Mutating a nanobody against the flagellar assembly factor FliW

The target, bacterial FliW: MNTATVKNIAPSTGFDTTRFGRLEVTEDRVISFVQGMPGFERLKRFILIDHDQEGVFKWLQAVDDPAVAFLLTDPTSFKPGYTVPIRKGEIEGLGAENADSLITLVMVCVSQGAKQLSLNLKGPVVFNADNMRAVQCVIDRDDYPSNFPVKI

The starting nanobody: EVQLQASGGGFVQPGGSLRLSCAASGAFSSVIIMGWFRQAPGKEREFVSAIDTLIGDRHYYADSVKGRFTISRDNSKNTVYLQMNSLRAEDTATYYCAWLDLRYNGYLTDYWGQGTQVTVSS

Predicted structure:
Amino acid sequence: MNTATVKNIAPSTGFDTTRFGRLEVTEDRVISFVQGMPGFERLKRFILIDHDQEGVFKWLQAVDDPAVAFLLTDPTSFKPGYTVPIRKGEIEGLGAENADSLITLVMVCVSQGAKQLSLNLKGPVVFNADNMRAVQCVIDRDDYPSNFPVKI
Amino acid sequence: EVQLQASGGGFVQPGGSLRLSCAASGAFSSVIIMGWFRQAPGKEREFVSAIDTLIGDRHYYADSVKGRFTISRDNSKNTVYLQMNSLRAEDTATYYCAWLDLRYNGYLTDYWGQGTQVTVSS
């Protein structure tokens, strides 16, 4: 666990977390959600923290609430060919001209009753790395399950 | 309802050893991190050691305790241990165990024990 990598040189924002202690990050690492995520609508400022040295899993930690974080991963590592049918309004809300510069991560969850990891392919989190804006999309299609099982 | 109980603290001279235990009860979804943190008076809580089960069973230690502390677990007893050897005055703190549970909705939930006092003094 690499909890200290963000303490650094440039202008920074300090904040508390329940699981990582106090962190300081440069302001250019702060991710702004265009709309708050369902159930967490008031929280719009987040950072990504690598869980592992390989970067397979990442924490999306709220800047403004020490207790709130989500576990994310790259869905294409588990479902090759996964794509987000992102809507024009979502692209524009992210401040992008097209989908080419966007990065997609999905939440890692637990399958009910099985202690098996699953991916929320229905609700991907899409980031514009150029301006650090993000949104959680909702894909209303049968081939985008919210509980896609995976093994690690 | 998940409950964590930390125990095993006490008074010890420099160079001594203690073994902390953190016993868990209740229903978990999927615990991905089991760890120890400590807080000395007037200081912020700091990471000590953890077991990460998400990517194998990996053990992590803060630089200040590497080589002196060993984390382990006994799944049959839902218990995590911290063996502390070669104790120093700067190890004096309240030690808290914490477990990180990944929930069905993707939300991470922290469970914390009450803490157990470790005092190292000559």

The site combines strand residues of FliW, including W59, V68 to L71 and M107 to V110, with loop residues such as T18, R19, F40, H51, E54 and F57. The nanobody met it mainly through its CDR2 and CDR3 loops. Numbering runs sequentially along each chain and follows no antibody scheme.

All structures and outcomes here were computed, and none was confirmed by experiment. Each trial mutated the nanobody and was compared with the parent, the best design up to then.

The first trial changed D to H at position 52 and Y to Q at position 104, and scored far below the parent. In CDR2, D52 had hydrogen-bonded to FliW's H51, while Y104 in CDR3 only grazed the target. The variant could not be placed reliably, so its contacts are unknown, but a histidine ring may be a poor substitute for a compact carboxylate.

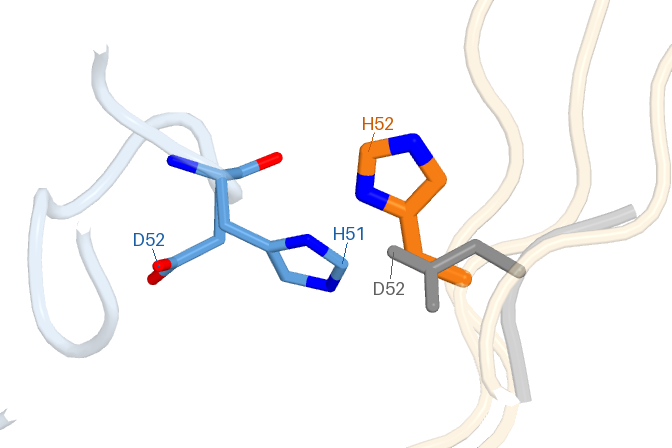
D to H at position 52 beside FliW's H51 and D52, with the old side chain gray, the new one orange and target residues blue. In every panel, a dashed line is a polar contact in that particular model; only those that persist from model to model count as bonds in the text.

Next came L to F at position 102 and L to D at position 108, a pair predicted to destabilize the complex greatly. Both leucines belonged to CDR3: L102 lay against FliW's L71, V108 and V110, and L108 against its W59, A69 and F70. No dependable structure emerged. Burying a charge among such nonpolar groups is usually costly, and the phenylalanine may have been too bulky.

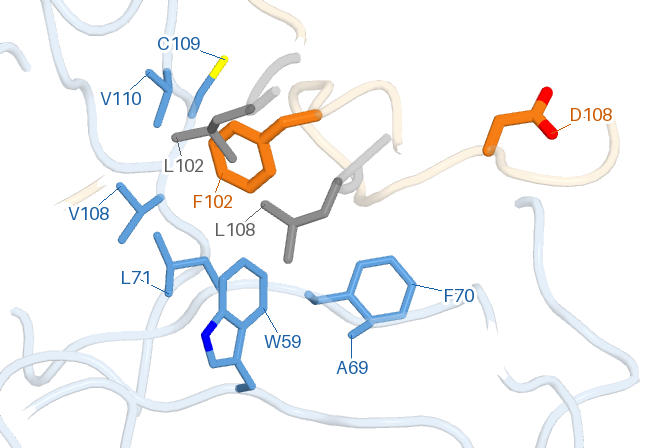
L to F at position 102 and L to D at position 108, with FliW's W59, A69 to L71 and V108 to V110.

The third trial made L to F at position 54 and I to V at position 55, and was strongly disfavored by the calculation. These CDR2 neighbors had shared the target's F57, with L54 also touching its H51 and L71, and I55 its D52. Both replacements were still hydrophobic, yet the binding mode became uncertain, hinting that shape matters here too.

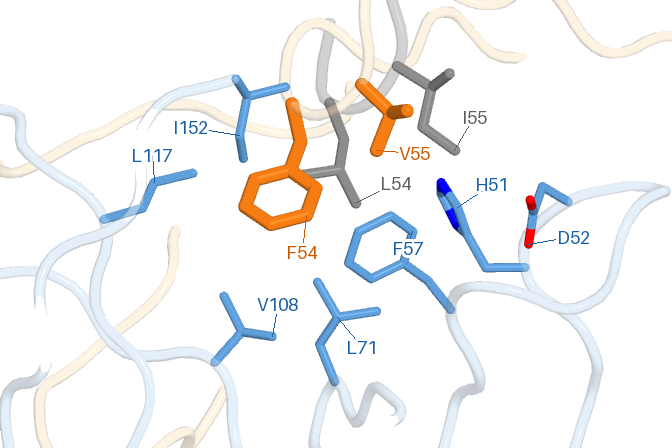
L to F at position 54 and I to V at position 55, near FliW's H51, D52, F57 and L71.

D to Y at position 52, with L to Y at position 100, scored below the parent. The mutations replaced the hydrogen-bond partner of FliW's H51 and a CDR3 leucine resting on its W59. The model found no convincing arrangement, perhaps because there was too little room for the large rings.

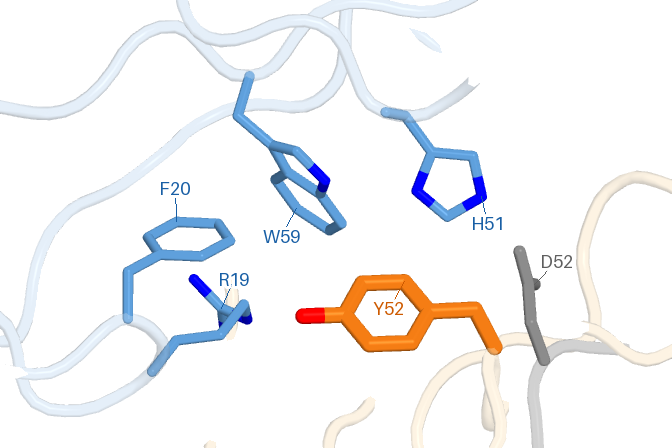
D to Y at position 52, with FliW's R19, F20, H51 and W59.

The fifth trial paired L to A at position 102 with Y to F at position 104. It was computed to be highly unfavorable. Alanine is probably too short to cover the target's L71, V108 and V110 as leucine had, whereas the lightly engaged Y104 lost only a hydroxyl. Without a trustworthy structure, that reading remains an inference.

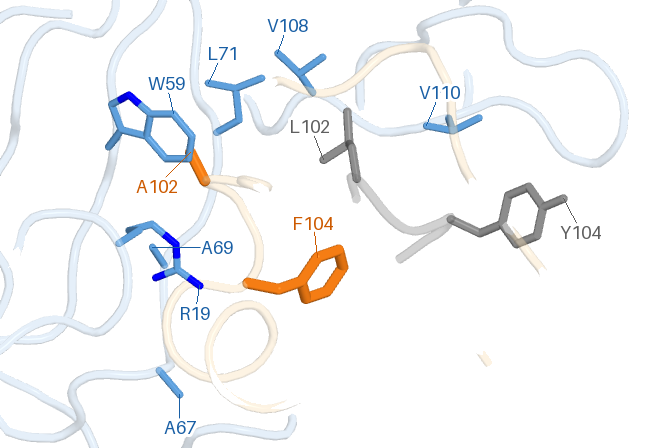
L to A at position 102 and Y to F at position 104, laid onto the parent's pose with FliW's L71, V108 and V110.

With L to Y at position 54 and I to R at position 55, the nanobody was predicted to bind much more weakly. Its position on the target was unresolved. Nonpolar side chains around FliW's F57 had given way to a polar ring and a charge, and the nearby target D52 apparently offered arginine too little in return.

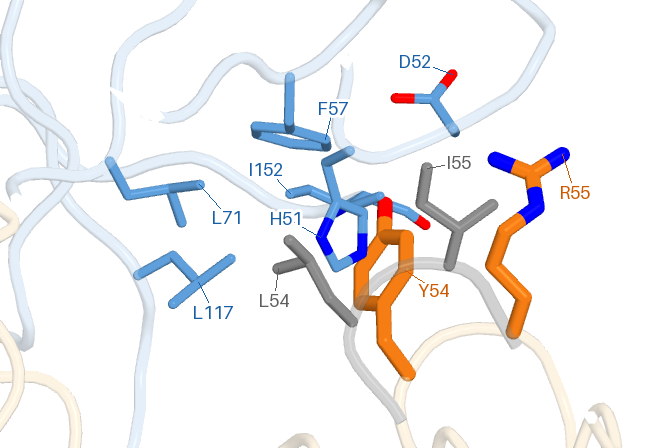
L to Y at position 54 and I to R at position 55, overlaid on the parent's pose near FliW's H51, D52 and F57.

The seventh trial, L to M at position 54 and Y to R at position 104, was disfavored. Methionine resembles leucine in size and greasiness but lacks its branch, which may have helped it fit among the target's H51, F57 and L71. The pose was doubtful, however, and the arginine could equally have been responsible.

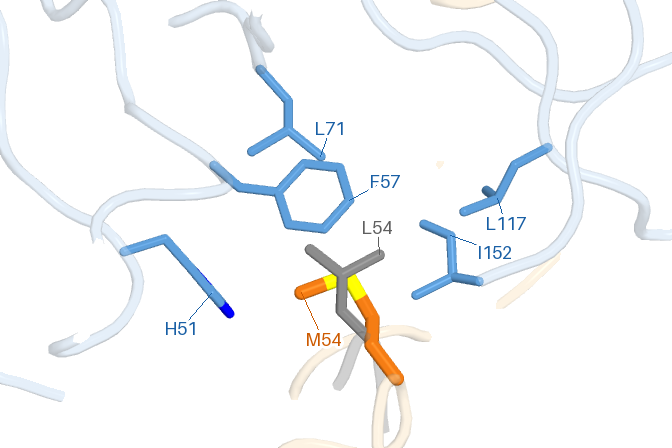
L to M at position 54, set on the parent's pose among FliW's H51, F57 and L71.

L to Q at position 54 and D to H at position 110 together scored far below the parent. In CDR3, D110 had formed a salt bridge with FliW's R19 and a hydrogen bond with its T18. No reliable complex was modelled, but histidine cannot supply that negative charge, and glutamine brings a polar amide to a largely nonpolar spot.

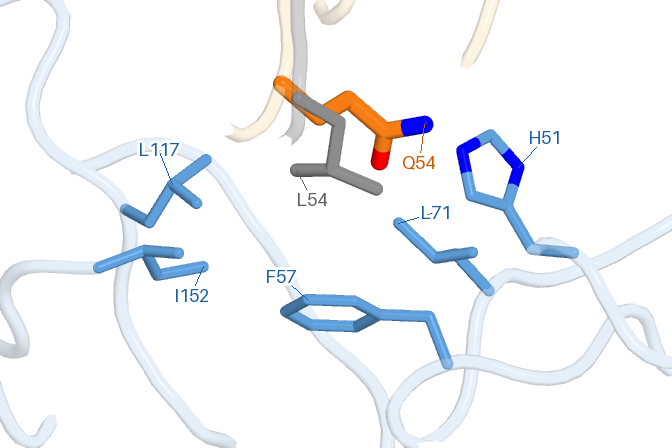
L to Q at position 54, superposed on the parent's pose with FliW's H51, F57 and L71.

The ninth trial introduced L to V at position 54 and Y to I at position 107, which were predicted to destabilize the complex severely. Y107 of CDR3 had leaned on the target's F40 and V68. Both new side chains are shorter and branch close to the backbone, so they may have fallen short of their partners, though the model gave no firm placement to check.

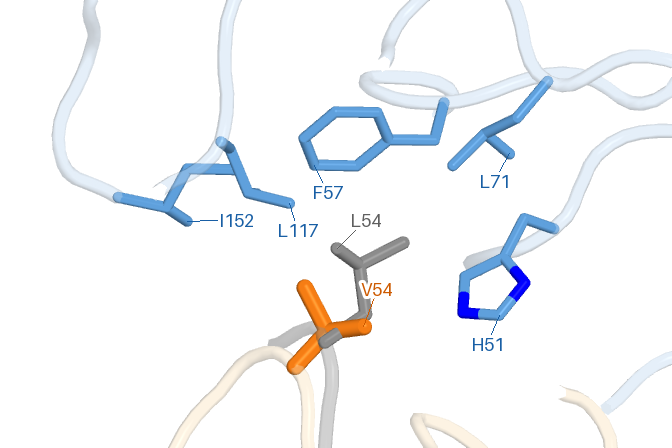
L to V at position 54, laid onto the parent's pose beside FliW's H51, F57 and L71.

Changing R to Y at position 58 and D to Q at position 110 was computed to be very unfavorable. R58 in CDR2 had paired with FliW's E54, just as D110 had with its R19. Neutral replacements can make neither salt bridge, a plausible reason why the variant had no well-defined pose.

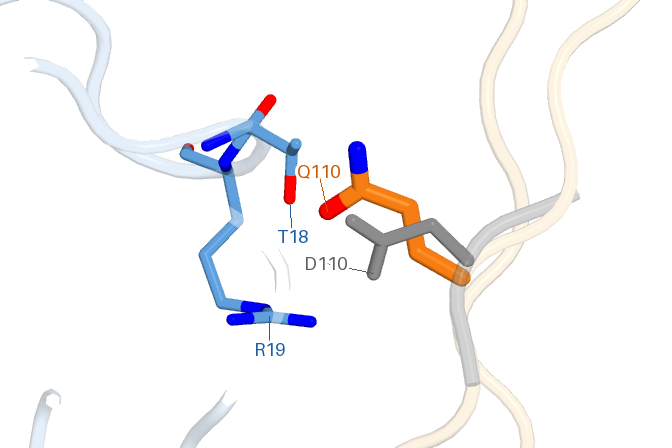
D to Q at position 110, overlaid on the parent's pose with FliW's T18 and R19.

The eleventh trial combined S to F at position 29 with Y to F at position 107, and scored far below the parent. S29 in CDR1 had merely brushed the target's V110 and K115, and phenylalanine at 107 retained the ring that had met its F40 and V68. Those contacts do not explain the drop, and the new structure was too uncertain to help.

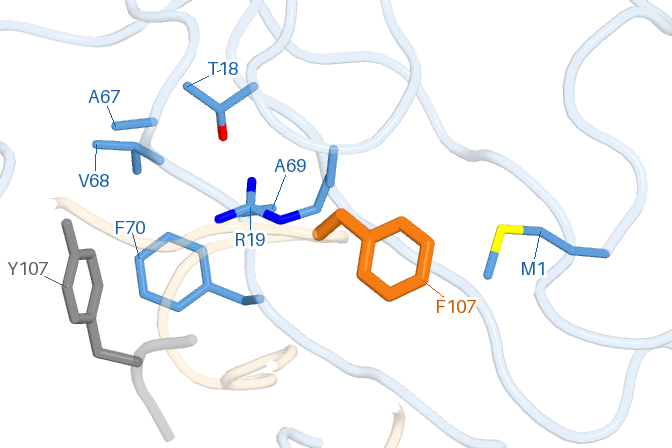
Y to F at position 107, set on the parent's pose near FliW's A67 to F70.

R to G at position 103, with Y to E at position 104, scored above the parent. Both CDR3 residues had made only glancing contact around FliW's C109 and V110. Now G103 formed a backbone-to-backbone hydrogen bond with the target's V110, and E104 rested against its Q112. Glycine's flexibility may have let the loop settle against the strand, although neither mutation was tested alone. This variant became the parent.

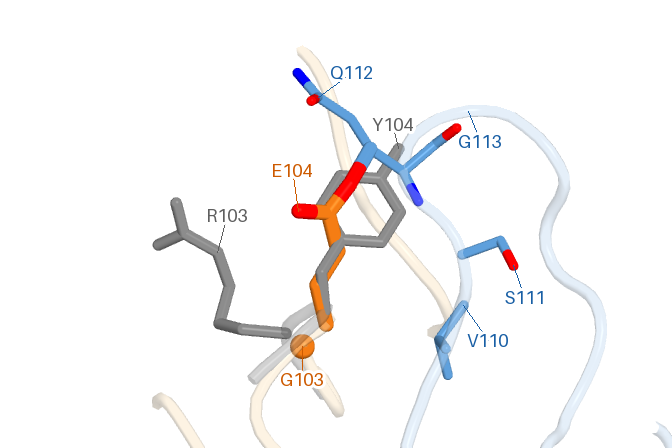
R to G at position 103 and Y to E at position 104, with FliW's V110 to G113.

The thirteenth trial made L to F at position 54 and G to I at position 106, and was heavily disfavored. G106 in CDR3 had skimmed the target's A69 to L71, V108 and C109, where a branched side chain might not fit. Phenylalanine again displaced the leucine beside FliW's H51, F57 and L71, and again the docking was unreliable.

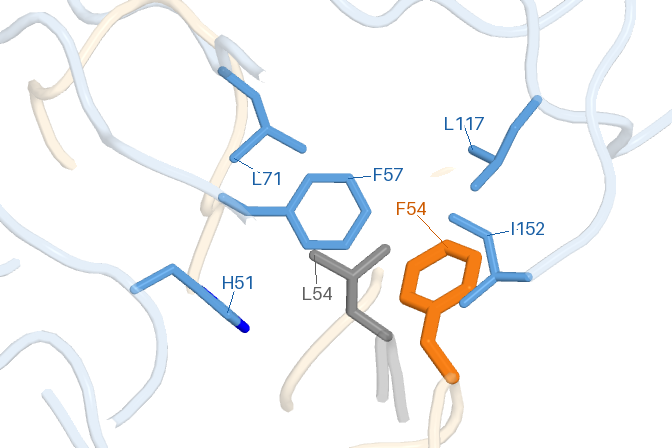
L to F at position 54, superposed on the parent's pose among FliW's H51, F57 and L71.

A variant with S to T at position 30 and L to F at position 102 was predicted to bind far more weakly. S30 of CDR1 and L102 had both touched the target's V110, and enlarging them left no credible pose. Since phenylalanine at 102 had also appeared in the second trial, crowding there is a reasonable suspicion.

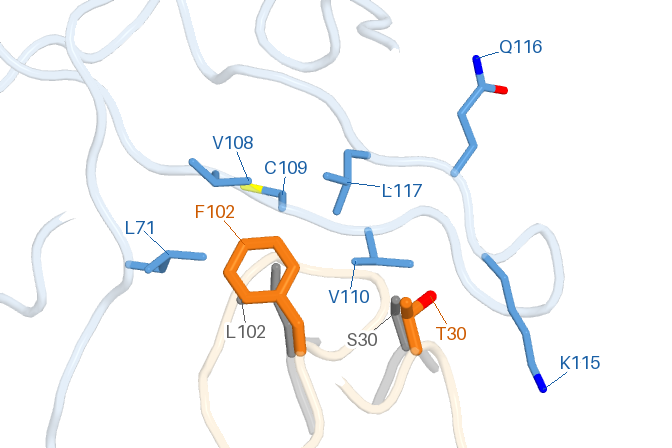
S to T at position 30 and L to F at position 102, laid onto the parent's pose near FliW's L71, V108 and V110.

The fifteenth trial, Y to F at position 107 and L to I at position 108, scored about level with the parent, which was retained. F107 still met FliW's F40 and V68, so the hydroxyl seemed dispensable, casting suspicion on position 29 in the eleventh trial. I108 kept the leucine's contacts with the target's W59, A69 and F70, including a backbone hydrogen bond to A69, but traded L71 for R19. Elsewhere, the nanobody's I33 lost touch with W59.

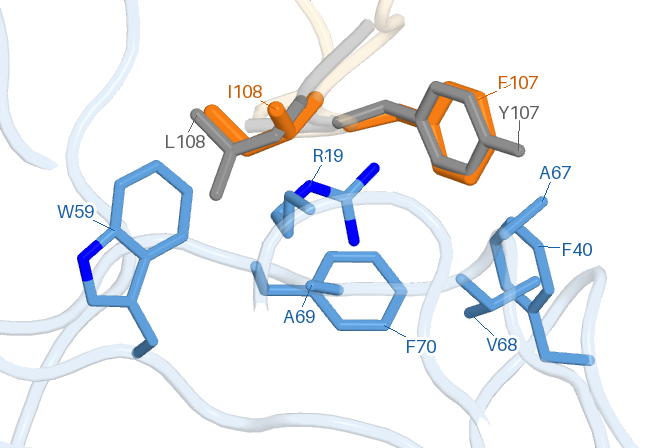
Y to F at position 107 and L to I at position 108, with FliW's R19, F40, W59 and A67 to F70.

I to G at position 55, together with Y to M at position 107, was predicted to stabilize the complex. M107 kept hold of FliW's F40 and V68 and also reached its F70, perhaps because a flexible chain fits between those groups. G55 gave up the isoleucine's packing on the target's D52 and F57 and only grazed its I152, while the nanobody's D110 gained packing against T18. Either mutation could have driven the improvement, and both passed into the new parent.

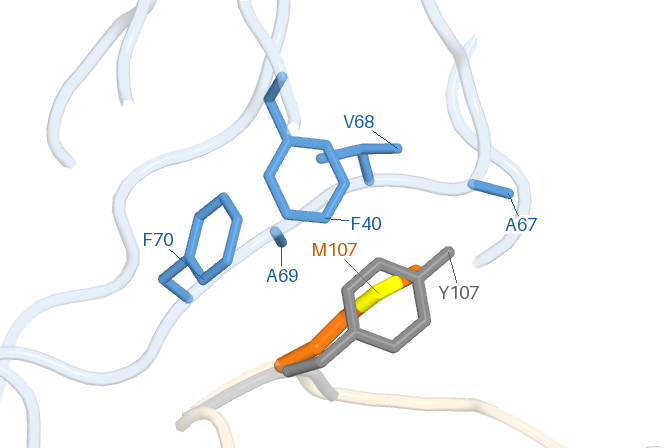
Y to M at position 107, with FliW's F40 and A67 to F70.

The seventeenth trial changed S to R at position 30 and M to R at position 107. The calculation found essentially no difference, and the parent stayed. R30 added the target's L117 to the existing V110 contact, while R107 held its F40 and F70 but lost V68. Arginine's long hydrocarbon stem can do some nonpolar packing, and the gain and loss may have cancelled.

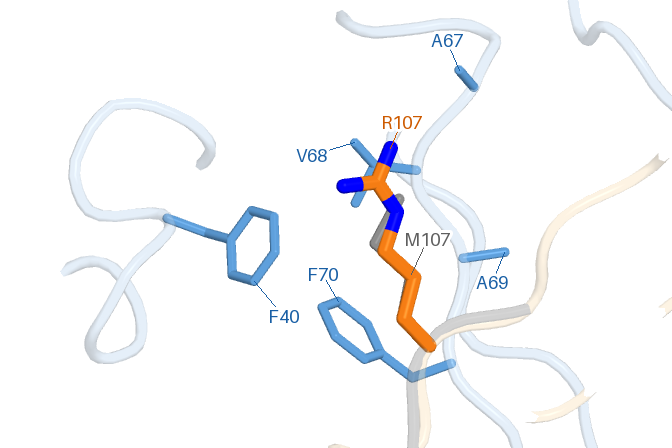
M to R at position 107, with FliW's F40 and A67 to F70.

G to A at position 103, with G to R at position 106, was computed to be strongly unfavorable. In this parent both glycines hydrogen-bonded to the target's backbone, G103 at V110 and G106 at L71. Adding side chains may have obstructed that close approach or strained the loop, though the variant could not be positioned with confidence.

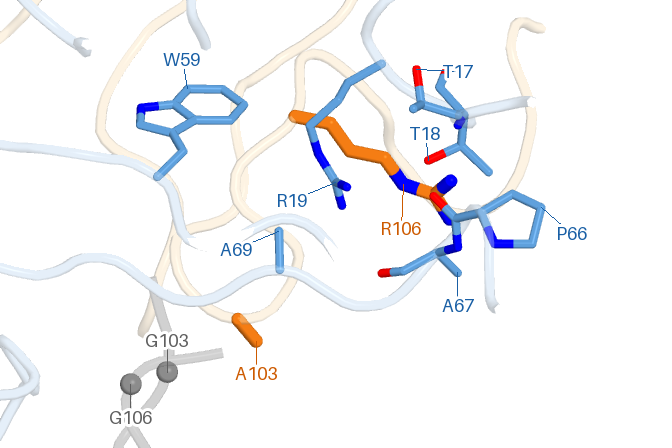
G to A at position 103 and G to R at position 106, overlaid on the parent's pose with FliW's R19, W59, A67 and A69.

The best design overall came from the sixteenth trial and carried G55, G103, E104 and M107. It scored far above the starting nanobody, with moderate confidence in its predicted interface.

Its sequence: EVQLQASGGGFVQPGGSLRLSCAASGAFSSVIIMGWFRQAPGKEREFVSAIDTLGGDRHYYADSVKGRFTISRDNSKNTVYLQMNSLRAEDTATYYCAWLDLGENGMLTDYWGQGTQVTVSS

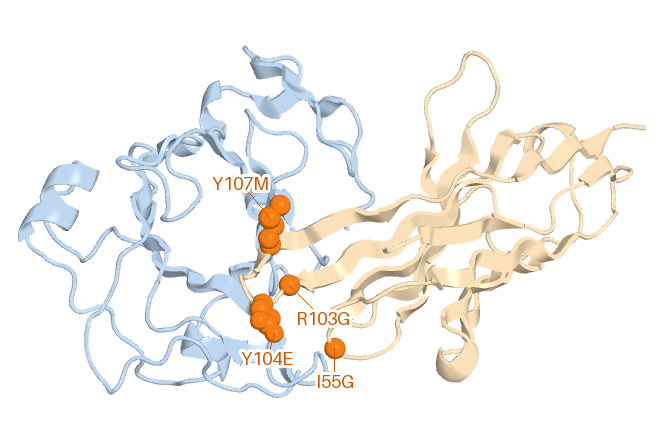
The final complex, with FliW pale blue, the nanobody pale orange and side chains that differ from the start as orange spheres.

Against FliW, the predictions favor a CDR3 that lies close to the target's strands, with glycines at 103 and 106 and backbone hydrogen bonds from positions 103, 106 and 108 to the target's V110, L71 and A69. They favor aliphatic side chains on the nonpolar surface: L100 and I33 against FliW's W59, L102 against its L71, V108 and V110, and leucine or isoleucine at 108. Position 107 appears more tolerant, with methionine in the best design and tyrosine, phenylalanine or arginine also able to pack on the target's F40.

In CDR2, the calculations favor leucine at 54, while 55 can do without a side chain. They also favor keeping the nanobody's D52, R58 and D110 opposite FliW's H51, E54 and R19. The changes to avoid are replacing L54, enlarging or shrinking L102, putting a charge at 108, removing the salt bridges and adding side chains to the CDR3 glycines. Because every mutation came with a partner, these preferences describe patterns across pairs rather than isolated effects.